Mutations in a minibinder against a Bacteroidota SnoaL-like protein

The target is a SnoaL-like domain-containing protein from Bacteroidota, and the sequence may represent just one of its domains.

Target sequence: MQTKEELRNLIDAYAYLGDEKKISEQMGLFTPDATYKVYMNGNLVAETVGTQNLEHEFNGHASQVKTYFTLNGQHTVKIDGASATGVSFSQIKMIRGSEGPDVLTDYSVKYEDTYVLENGKWFIKARIGHFVIVEARPLAQ

Starting binder sequence: SKEIVKKYSKAIKKIAAKIPGMTSEELEKTIAIVMEARQNLKKTDPDASAMLLGEFPLLYYNLYRKLDQNN

A model of the two together, with the target as the first chain:
């Protein structure tokens, strides 16, 4: 029960810190060598290794986004001592600027995570994002 | 970096506009070209590459979706 709540707090912190553009703090949720992968339509389209690279990429992405809005949904975990895995679901909305109207991007994402307990604290060791539904459209002016 | 981001963003939009008429062969070639261009950009201008992280994934999604529809 306690560990499940800690892992829930971990993924909720990821979403909150990302939405607030607190990317340096968000990197503290990962092991330094963590991996992050993105799949679309069953195809690997991005892979990042290490928090230095991840921070650079997330800061770059955030520099182009006016508004993030993320809601986390279900989270199922399997805990085995100092290791755990999780499956979670997120709805992510973004507003990005353009030379024309702003663009709304809407993602429905399934995450597959690996977690590790180190020095009494849980970290994300690996995150795989499956972008199941992707939509982008201009906002009316 | 902003000039390079604008150049790539414009190119991405041009490719996206052509997707409805692409054959499976054209889609496979385009996916390969886009992946190579992104990897080269990541090496030559990593800041611009990071700023385009919102645009490349959408392009990949639409290319793969069309390929799946054709097959």
């Amino acid at each position: 029960m306690q560990t499940k709540e800690e892992l829930r707090n971990l993924i909720d912190a990821y979403a909150y810190l990302g939405d607030e553009k607190k990317i340096s703090e968000q990197m503290g949720l990962f092991t330094p060598d963590a991996t992050y992968k993105v799949y679309m339509n069953g195809n690997l389209v991005a892979e990042t290794v290490g928090t230095q690279n991840l921070e650079h990429e997330f800061n770059g992405h955030a520099s182009q986004v006016k508004t993030y809005f993320t809601l986390n949904g279900q989270h199922t975990v399997k805990i085995d001592g100092a290791s755990a895995t999780g499956v979670s679901f997120s709805q992510i909305k973004m507003i990005r600027g353009s030379e024309g109207p702003d663009v709304l991007t809407d993602y429905s994402v399934k995450y597959e995570d690996t977690y590790v307990l180190e020095n009494g604290k849980w970290f994300i060791k690996a995150r795989i994002g499956h972008f199941v539904i992707v939509e982008a459209r201009p906002l009316a002016q | 970096s902003k000039e390079i981001v604008k150049k790539y963003s414009k190119a991405i939009k041009k490719i996206a506009a052509k997707i409805p008429g692409m054959t499976s062969e054209e889609l496979e070639k385009t996916i390969a070209i886009v992946m190579e261009a992104r990897q080269n950009l990541k090496k030559t201008d990593p800041d611009a590459s990071a700023m385009l992280l919102g645009e490349f994934p959408l392009l990949y999604y639409n290319l793969y979706r069309k390929l799946d529809q054709n097959n």

All structures and outcomes described here are computed predictions, and none has been checked by experiment.

Trial 1 makes Y60S + D68E in the binder's third helix, where Y60 rests against target V45 and D68 has no lasting contact. The variant scores above the starting design, and both mutations are kept. S60 only grazes V45, but E68 hydrogen-bonds to target N41, and binder E55 settles against target R96. The longer glutamate may supply reach that aspartate lacks, although the two mutations are not tested separately.

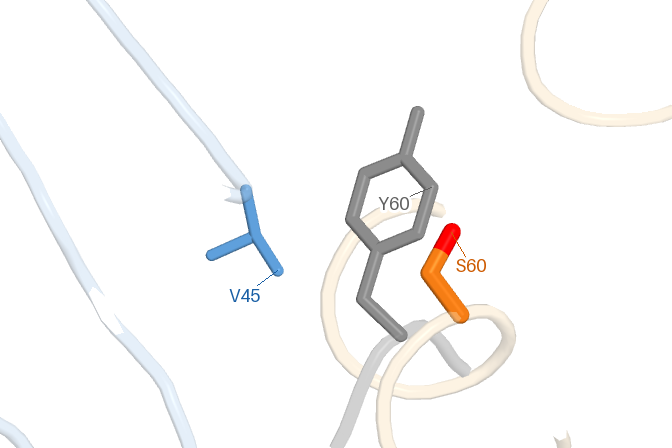
Y60S beside target V45, with the old side chain in gray, the new one in orange and target residues in blue. These views use one predicted model apiece and draw its polar contacts as dashes; only those that persist from model to model count as bonds in the text.

Trial 2 introduces E55D + N62L. Binder E55 lies along target R96 and forms a salt bridge with it, while N62 stays off the target. Predicted affinity is much lower than for the best design so far. D55 keeps the salt bridge but loses the packing, and L62 finds no partner. Side-chain length may matter more than charge at position 55, though N62L could also contribute.

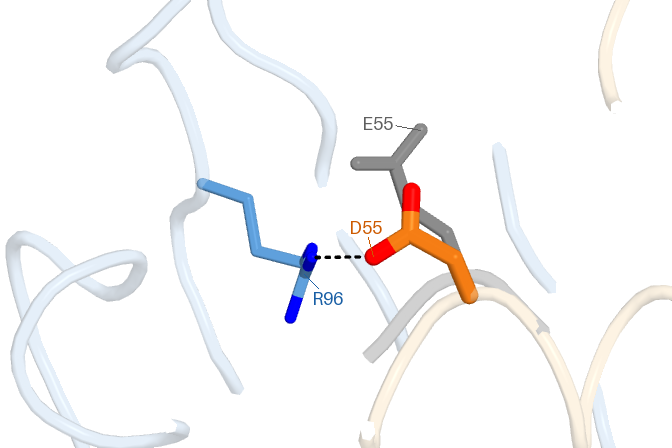
E55D beside target R96.

Trial 3 tests P57Y, replacing a third-helix proline that contacts target M40 and V45. The mutation is predicted to stabilize the complex greatly and is carried forward. Y57 meets target V38, M40 and F131, while binder F56 gains contact with V45 and L58 with V134. The salt bridge to target E57 passes from binder K42 to R38. The ring probably fills a hydrophobic patch that proline covers poorly, and removing proline may also regularize the helix.

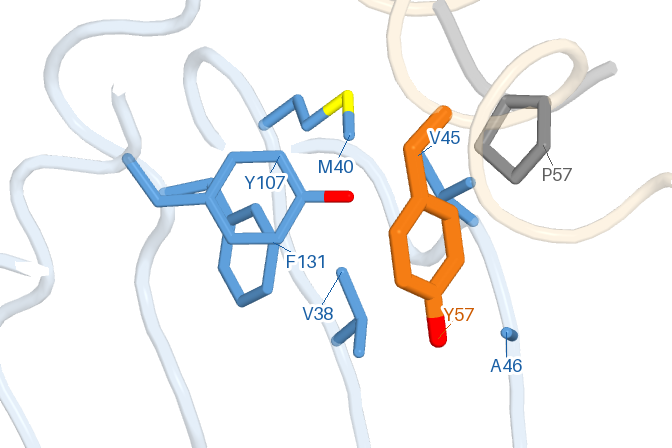
P57Y among target V38, M40, V45, Y107 and F131.

In trial 4, A50D replaces an alanine that touches target H56 and makes a backbone hydrogen bond with target H61. This design scores below the best so far. D50 adds a hydrogen bond to H56 but brings a negative charge close to target E57, which loses its salt bridge with binder R38. Repulsion likely outweighs the new bond.

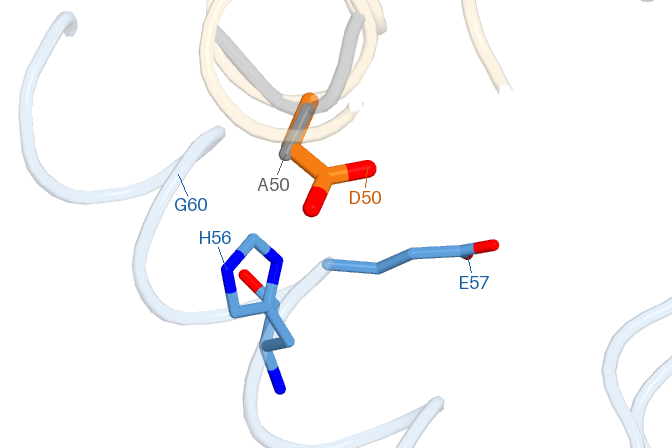
A50D near target H56, E57 and G60.

Trial 5 combines L58A + Y64N. Binder L58 covers target V134, E135 and A136, and Y64 leans on target N43 and V45. The pair is expected to reduce affinity sharply. A58 scarcely reaches V134, and N64 contacts N41 and hydrogen-bonds to N43 but leaves V45. Both mutations remove nonpolar surface, which the new polar contact apparently cannot replace.

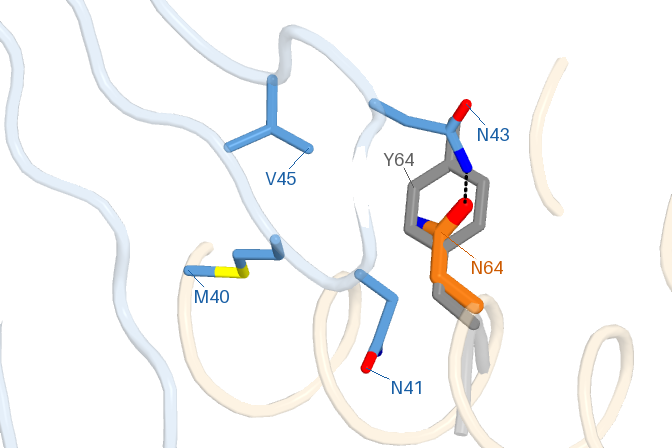
Y64N near target M40, N41, N43 and V45.

Trial 6 makes M35E + Y61Q. M35, in the binder's second helix, only brushes target V45, whereas Y61 lies against target M40, V132, I133 and V134 and hydrogen-bonds to the V132 backbone. The variant scores far below the best design so far. It cannot be placed reliably on the target, so its contacts are unknown. Losing a ring from such hydrophobic surroundings is a plausible cause, but the new charge at position 35 may share responsibility.

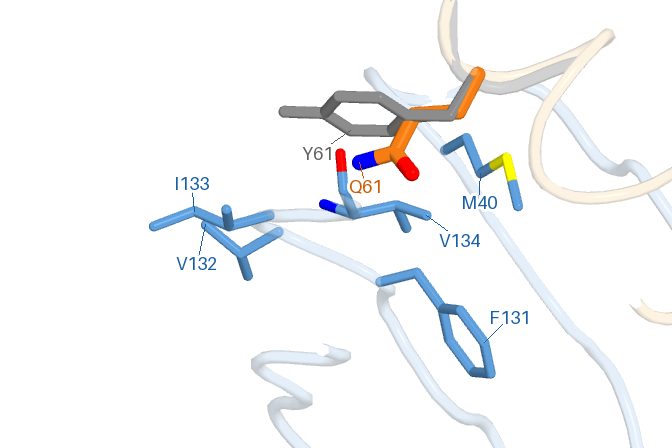
Y61Q, overlaid on the earlier design's pose, with target M40, F131, V132, I133 and V134.

Trial 7 applies E55Y alone to the binder glutamate that pairs with target R96. The mutation is predicted to destabilize the complex severely. No trustworthy binding arrangement emerges, leaving the reason uncertain. A bulky, rigid ring may fit poorly where a long, flexible side chain lay along the arginine.

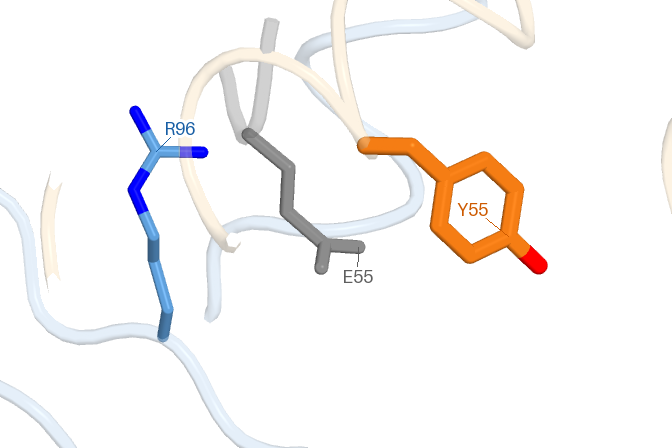
E55Y beside target R96.

Trial 8 tests M35I, at the binder methionine that lightly touches target V45. Predicted affinity is much lower. I35 has no persistent target contact, binder A50 loses its links to target H56 and H61, and L58 leaves target V134, although some contacts form elsewhere. The slight original contact does not explain so large an effect. A β-branched residue may disturb the packing of the binder's own helices.

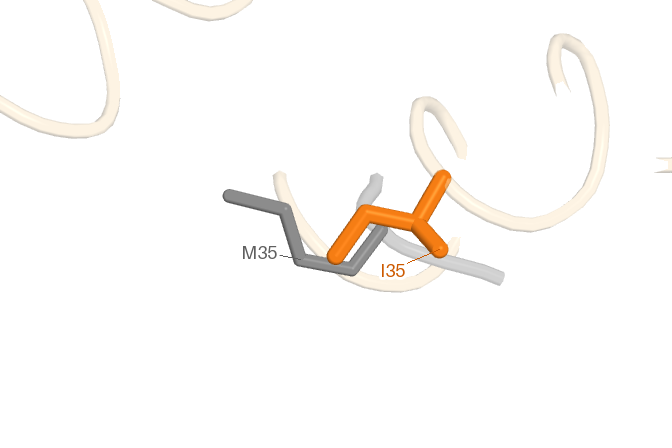
M35I, with the old binder overlaid on the new pose and no target residue near enough to draw.

Trial 9 pairs K18E + A50S. K18, in the binder's first helix, does not engage the target, and A50 contacts target H56 and H61. The variant scores about level with the best design so far and is not adopted. E18 also stays clear of the target, while S50 preserves both contacts and touches target E57. A small, neutral side chain seems acceptable here, in contrast to aspartate.

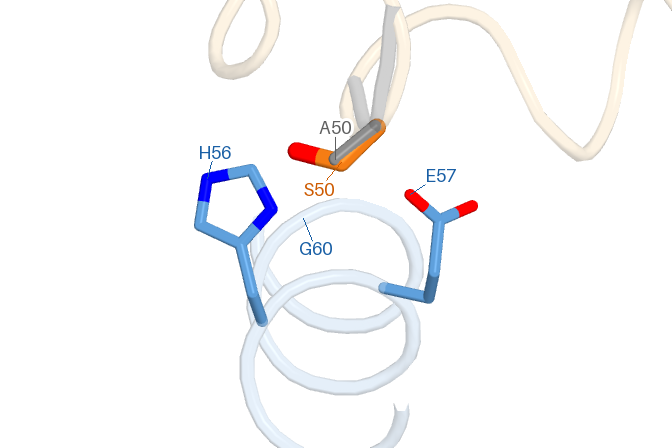
A50S near target H56, E57 and G60.

Trial 10 introduces Y61F + Q69K. Binder Y61 contacts target M40 and V132 through V134, bonding to the V132 backbone, while Q69 has no regular partner. The combination is expected to reduce affinity greatly. F61 retains the packing but lacks the hydrogen bond, K69 contacts nothing consistently, and binder A50 parts from target H56 and H61. A new salt bridge from binder K10 to target E99 does not compensate. The tyrosine hydroxyl probably helps anchor the helix, though an effect of Q69K cannot be excluded.

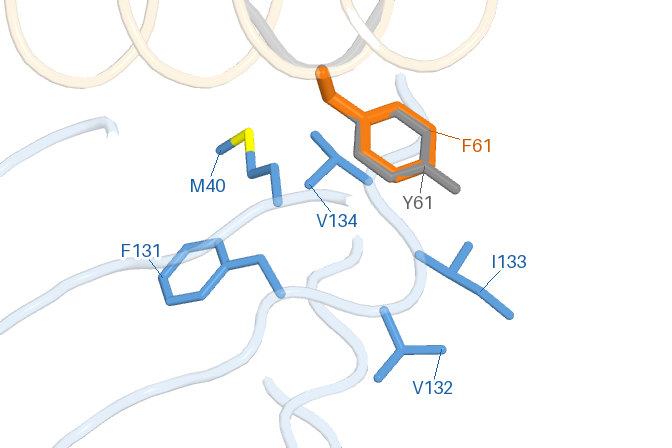
Y61F with target M40, F131, V132, I133 and V134.

Trial 11 makes Y57V + Y64E, replacing the binder tyrosine on target V38, M40 and F131 and the one on target N43 and V45. The result scores far below the best design so far. Its position on the target is too uncertain to assign contacts. Removing both rings likely strips away too much packing surface.

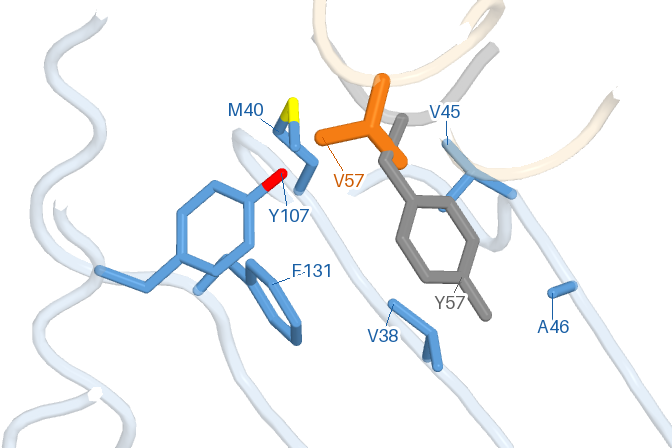
Y57V among target V38, M40, V45, Y107 and F131.

In trial 12, M51L + Y61V changes the binder methionine resting on target Q64 and the tyrosine bonded to the target V132 backbone. Predicted affinity is again much lower. L51 only skims target G60, S63 and Q64. V61 still touches M40 and V134, but loses V132, I133 and the hydrogen bond. Every substitution tried at position 61 accompanies a large loss, suggesting a need for both ring and hydroxyl, although each comes with a second mutation.

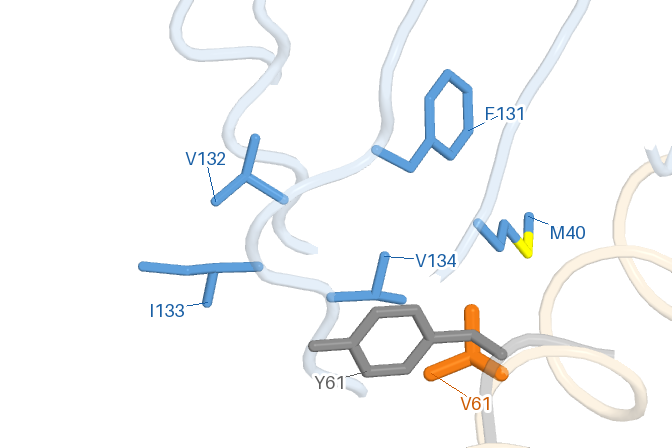
Y61V with target M40, F131, V132, I133 and V134.

Trial 13 combines E55N + Y64L, altering the binder residues that meet target R96 and target N43 and V45, respectively. These mutations are predicted to destabilize the complex strongly. N55 hydrogen-bonds to R96 without lying along it, and L64 contacts M40 and N43 but not V45. Binder A50 also loses target H56 and H61. The shorter side chain at 55, the missing ring at 64, or both may be responsible.

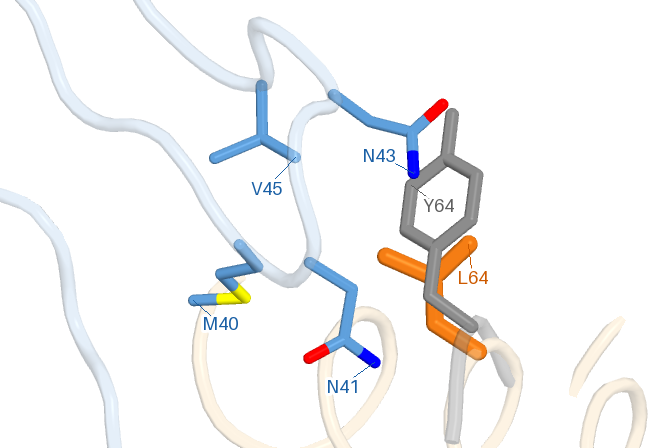
Y64L near target M40, N41, N43 and V45.

Trial 14 tests R38F + Y64F. R38, in the binder's second helix, forms a salt bridge with target E57, and Y64 contacts target N43 and V45. Predicted affinity is essentially unchanged, and neither mutation is kept. F38 makes no stable target contact, but binder K42 takes over the salt bridge, while F64 sits against N41 and N43. R38 therefore appears replaceable, and the ring at position 64 seems to matter more than its hydroxyl.

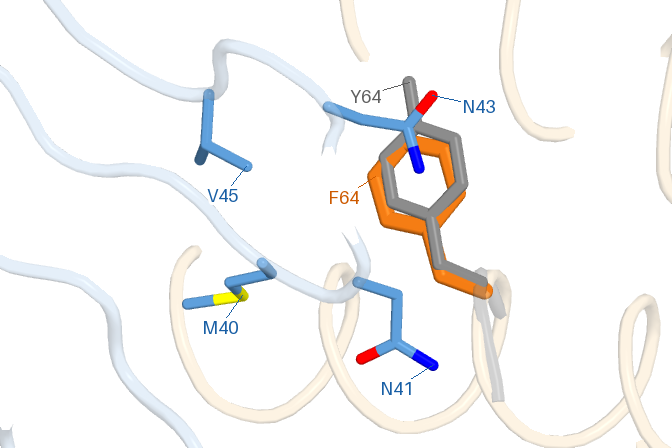
Y64F near target M40, N41, N43 and V45.

Trial 15 introduces M51K + Y57F. Binder M51 touches target Q64, and Y57 occupies the patch formed by target V38, M40 and F131. The variant scores below the best design so far. K51 still meets Q64, and F57 keeps the patch while adding V45 and Y107, so the local contacts do not explain the decline. It may reflect a shifted binder, since A50 loses target H56 and H61, and L58 loses target V134.

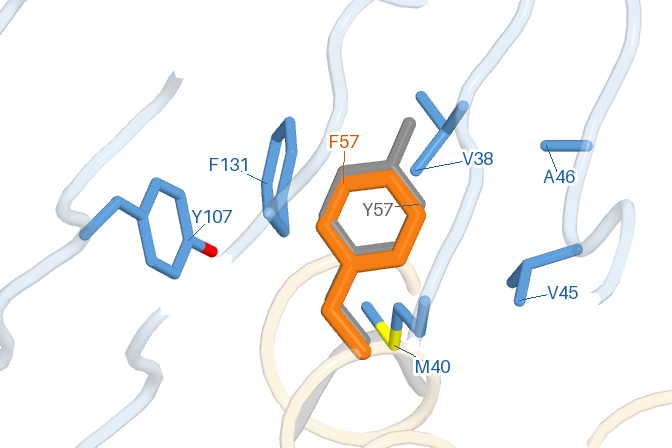
Y57F among target V38, M40, V45, Y107 and F131.

Trial 16 makes L53V + L58A, shortening the binder leucines that contact target H61 and target V134 through A136, respectively. The pair is expected to reduce affinity. V53 maintains contact with H61, whereas A58 hardly touches V134. As in trial 5, lost coverage of this target strand is a likely contributor, though valine's weaker preference for helices may also count.

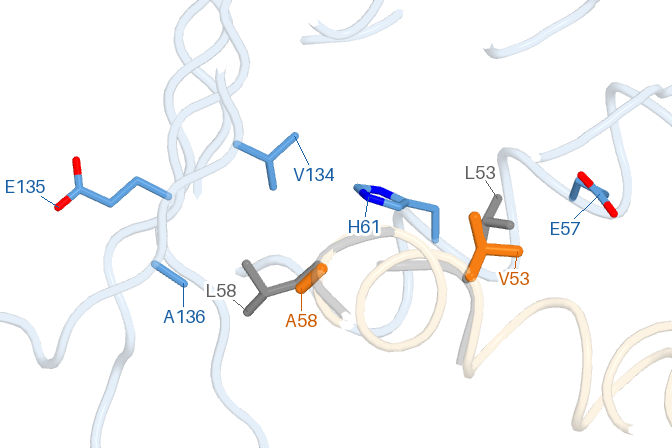
L53V + L58A with target E57, H61, V134, E135 and A136.

Trial 17 applies S60M + E68A. Binder S60 now contacts target V45, and E68 hydrogen-bonds to target N41. Predicted affinity is higher, and both mutations are carried forward. M60 lies against V45, which also gains contact with binder M35 and Y57. A68 has little contact with N41, but the backbone of binder Y64 now hydrogen-bonds to it. Fuller nonpolar packing around V45 may account for the gain, and both new residues favor a helix.

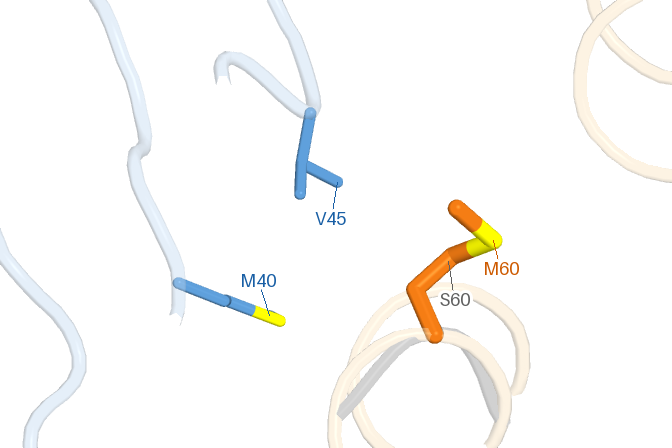
S60M beside target M40 and V45.

Trial 18 tests D47N + E55R. Binder D47 hydrogen-bonds to target H56, and E55 has its packing and salt bridge with target R96. The variant scores about the same as the best design so far and is not retained. N47 preserves the bond to H56. R55 lies along R96 despite their like charges and hydrogen-bonds to target Q64. A long, flexible polar side chain thus seems more important at position 55 than a negative charge, with the new bond perhaps offsetting repulsion.

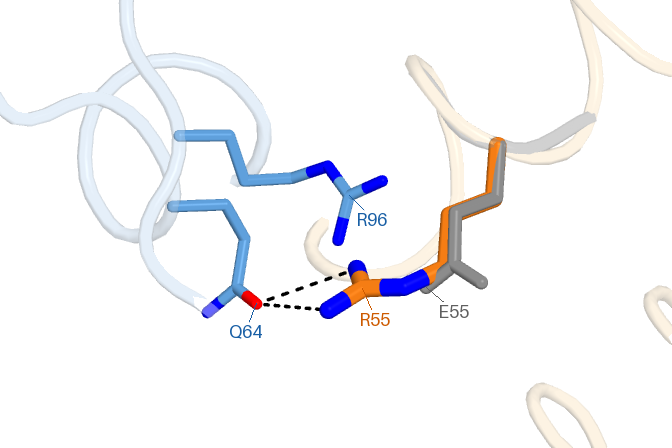
E55R with target Q64 and R96.

The best design overall comes from trial 17 and differs from the start by P57Y + Y60M + D68A. It scores far above the starting design, and its interface is predicted with confidence.

Final binder sequence: SKEIVKKYSKAIKKIAAKIPGMTSEELEKTIAIVMEARQNLKKTDPDASAMLLGEFYLLMYNLYRKLAQNN

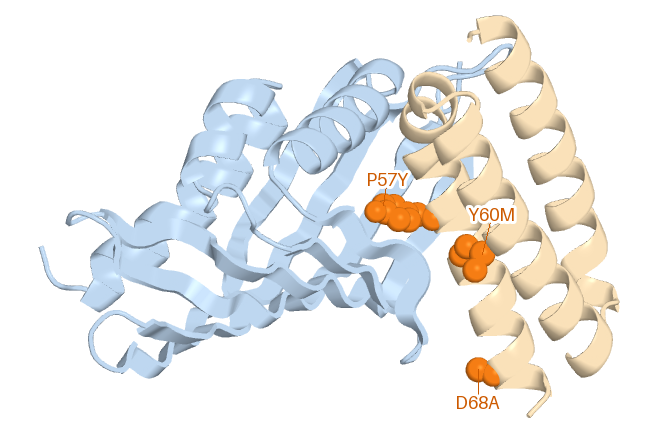
The final complex, with the target in pale blue, the binder in pale orange and the side chains that differ from the start as orange spheres.

The predictions favor a binder whose third helix lays large side chains across the target's hydrophobic strands. Tyrosine at binder position 57, against target V38, M40, V45 and F131, gives the clearest single gain. Position 61 favors tyrosine, which covers target M40 and V132 through V134 and bonds to the V132 backbone. Leucine suits position 58 over target V134 and A136, an aromatic ring suits position 64 near target N43, and methionines at 35 and 60 join F56 around target V45. Most of these preferences are inferred from paired mutations.

On the polar side of the interface, the predictions favor a long, flexible polar residue at binder position 55 beside target R96, a small neutral one at 50 near target H56 and H61, a hydrogen-bonding residue at 47 for H56, and a positive charge at 38 or 42 for target E57. They disfavor an acid at 50, short or aromatic side chains at 55, isoleucine at 35, and smaller replacements at 57, 58, 61 and 64, apart from phenylalanine at 64.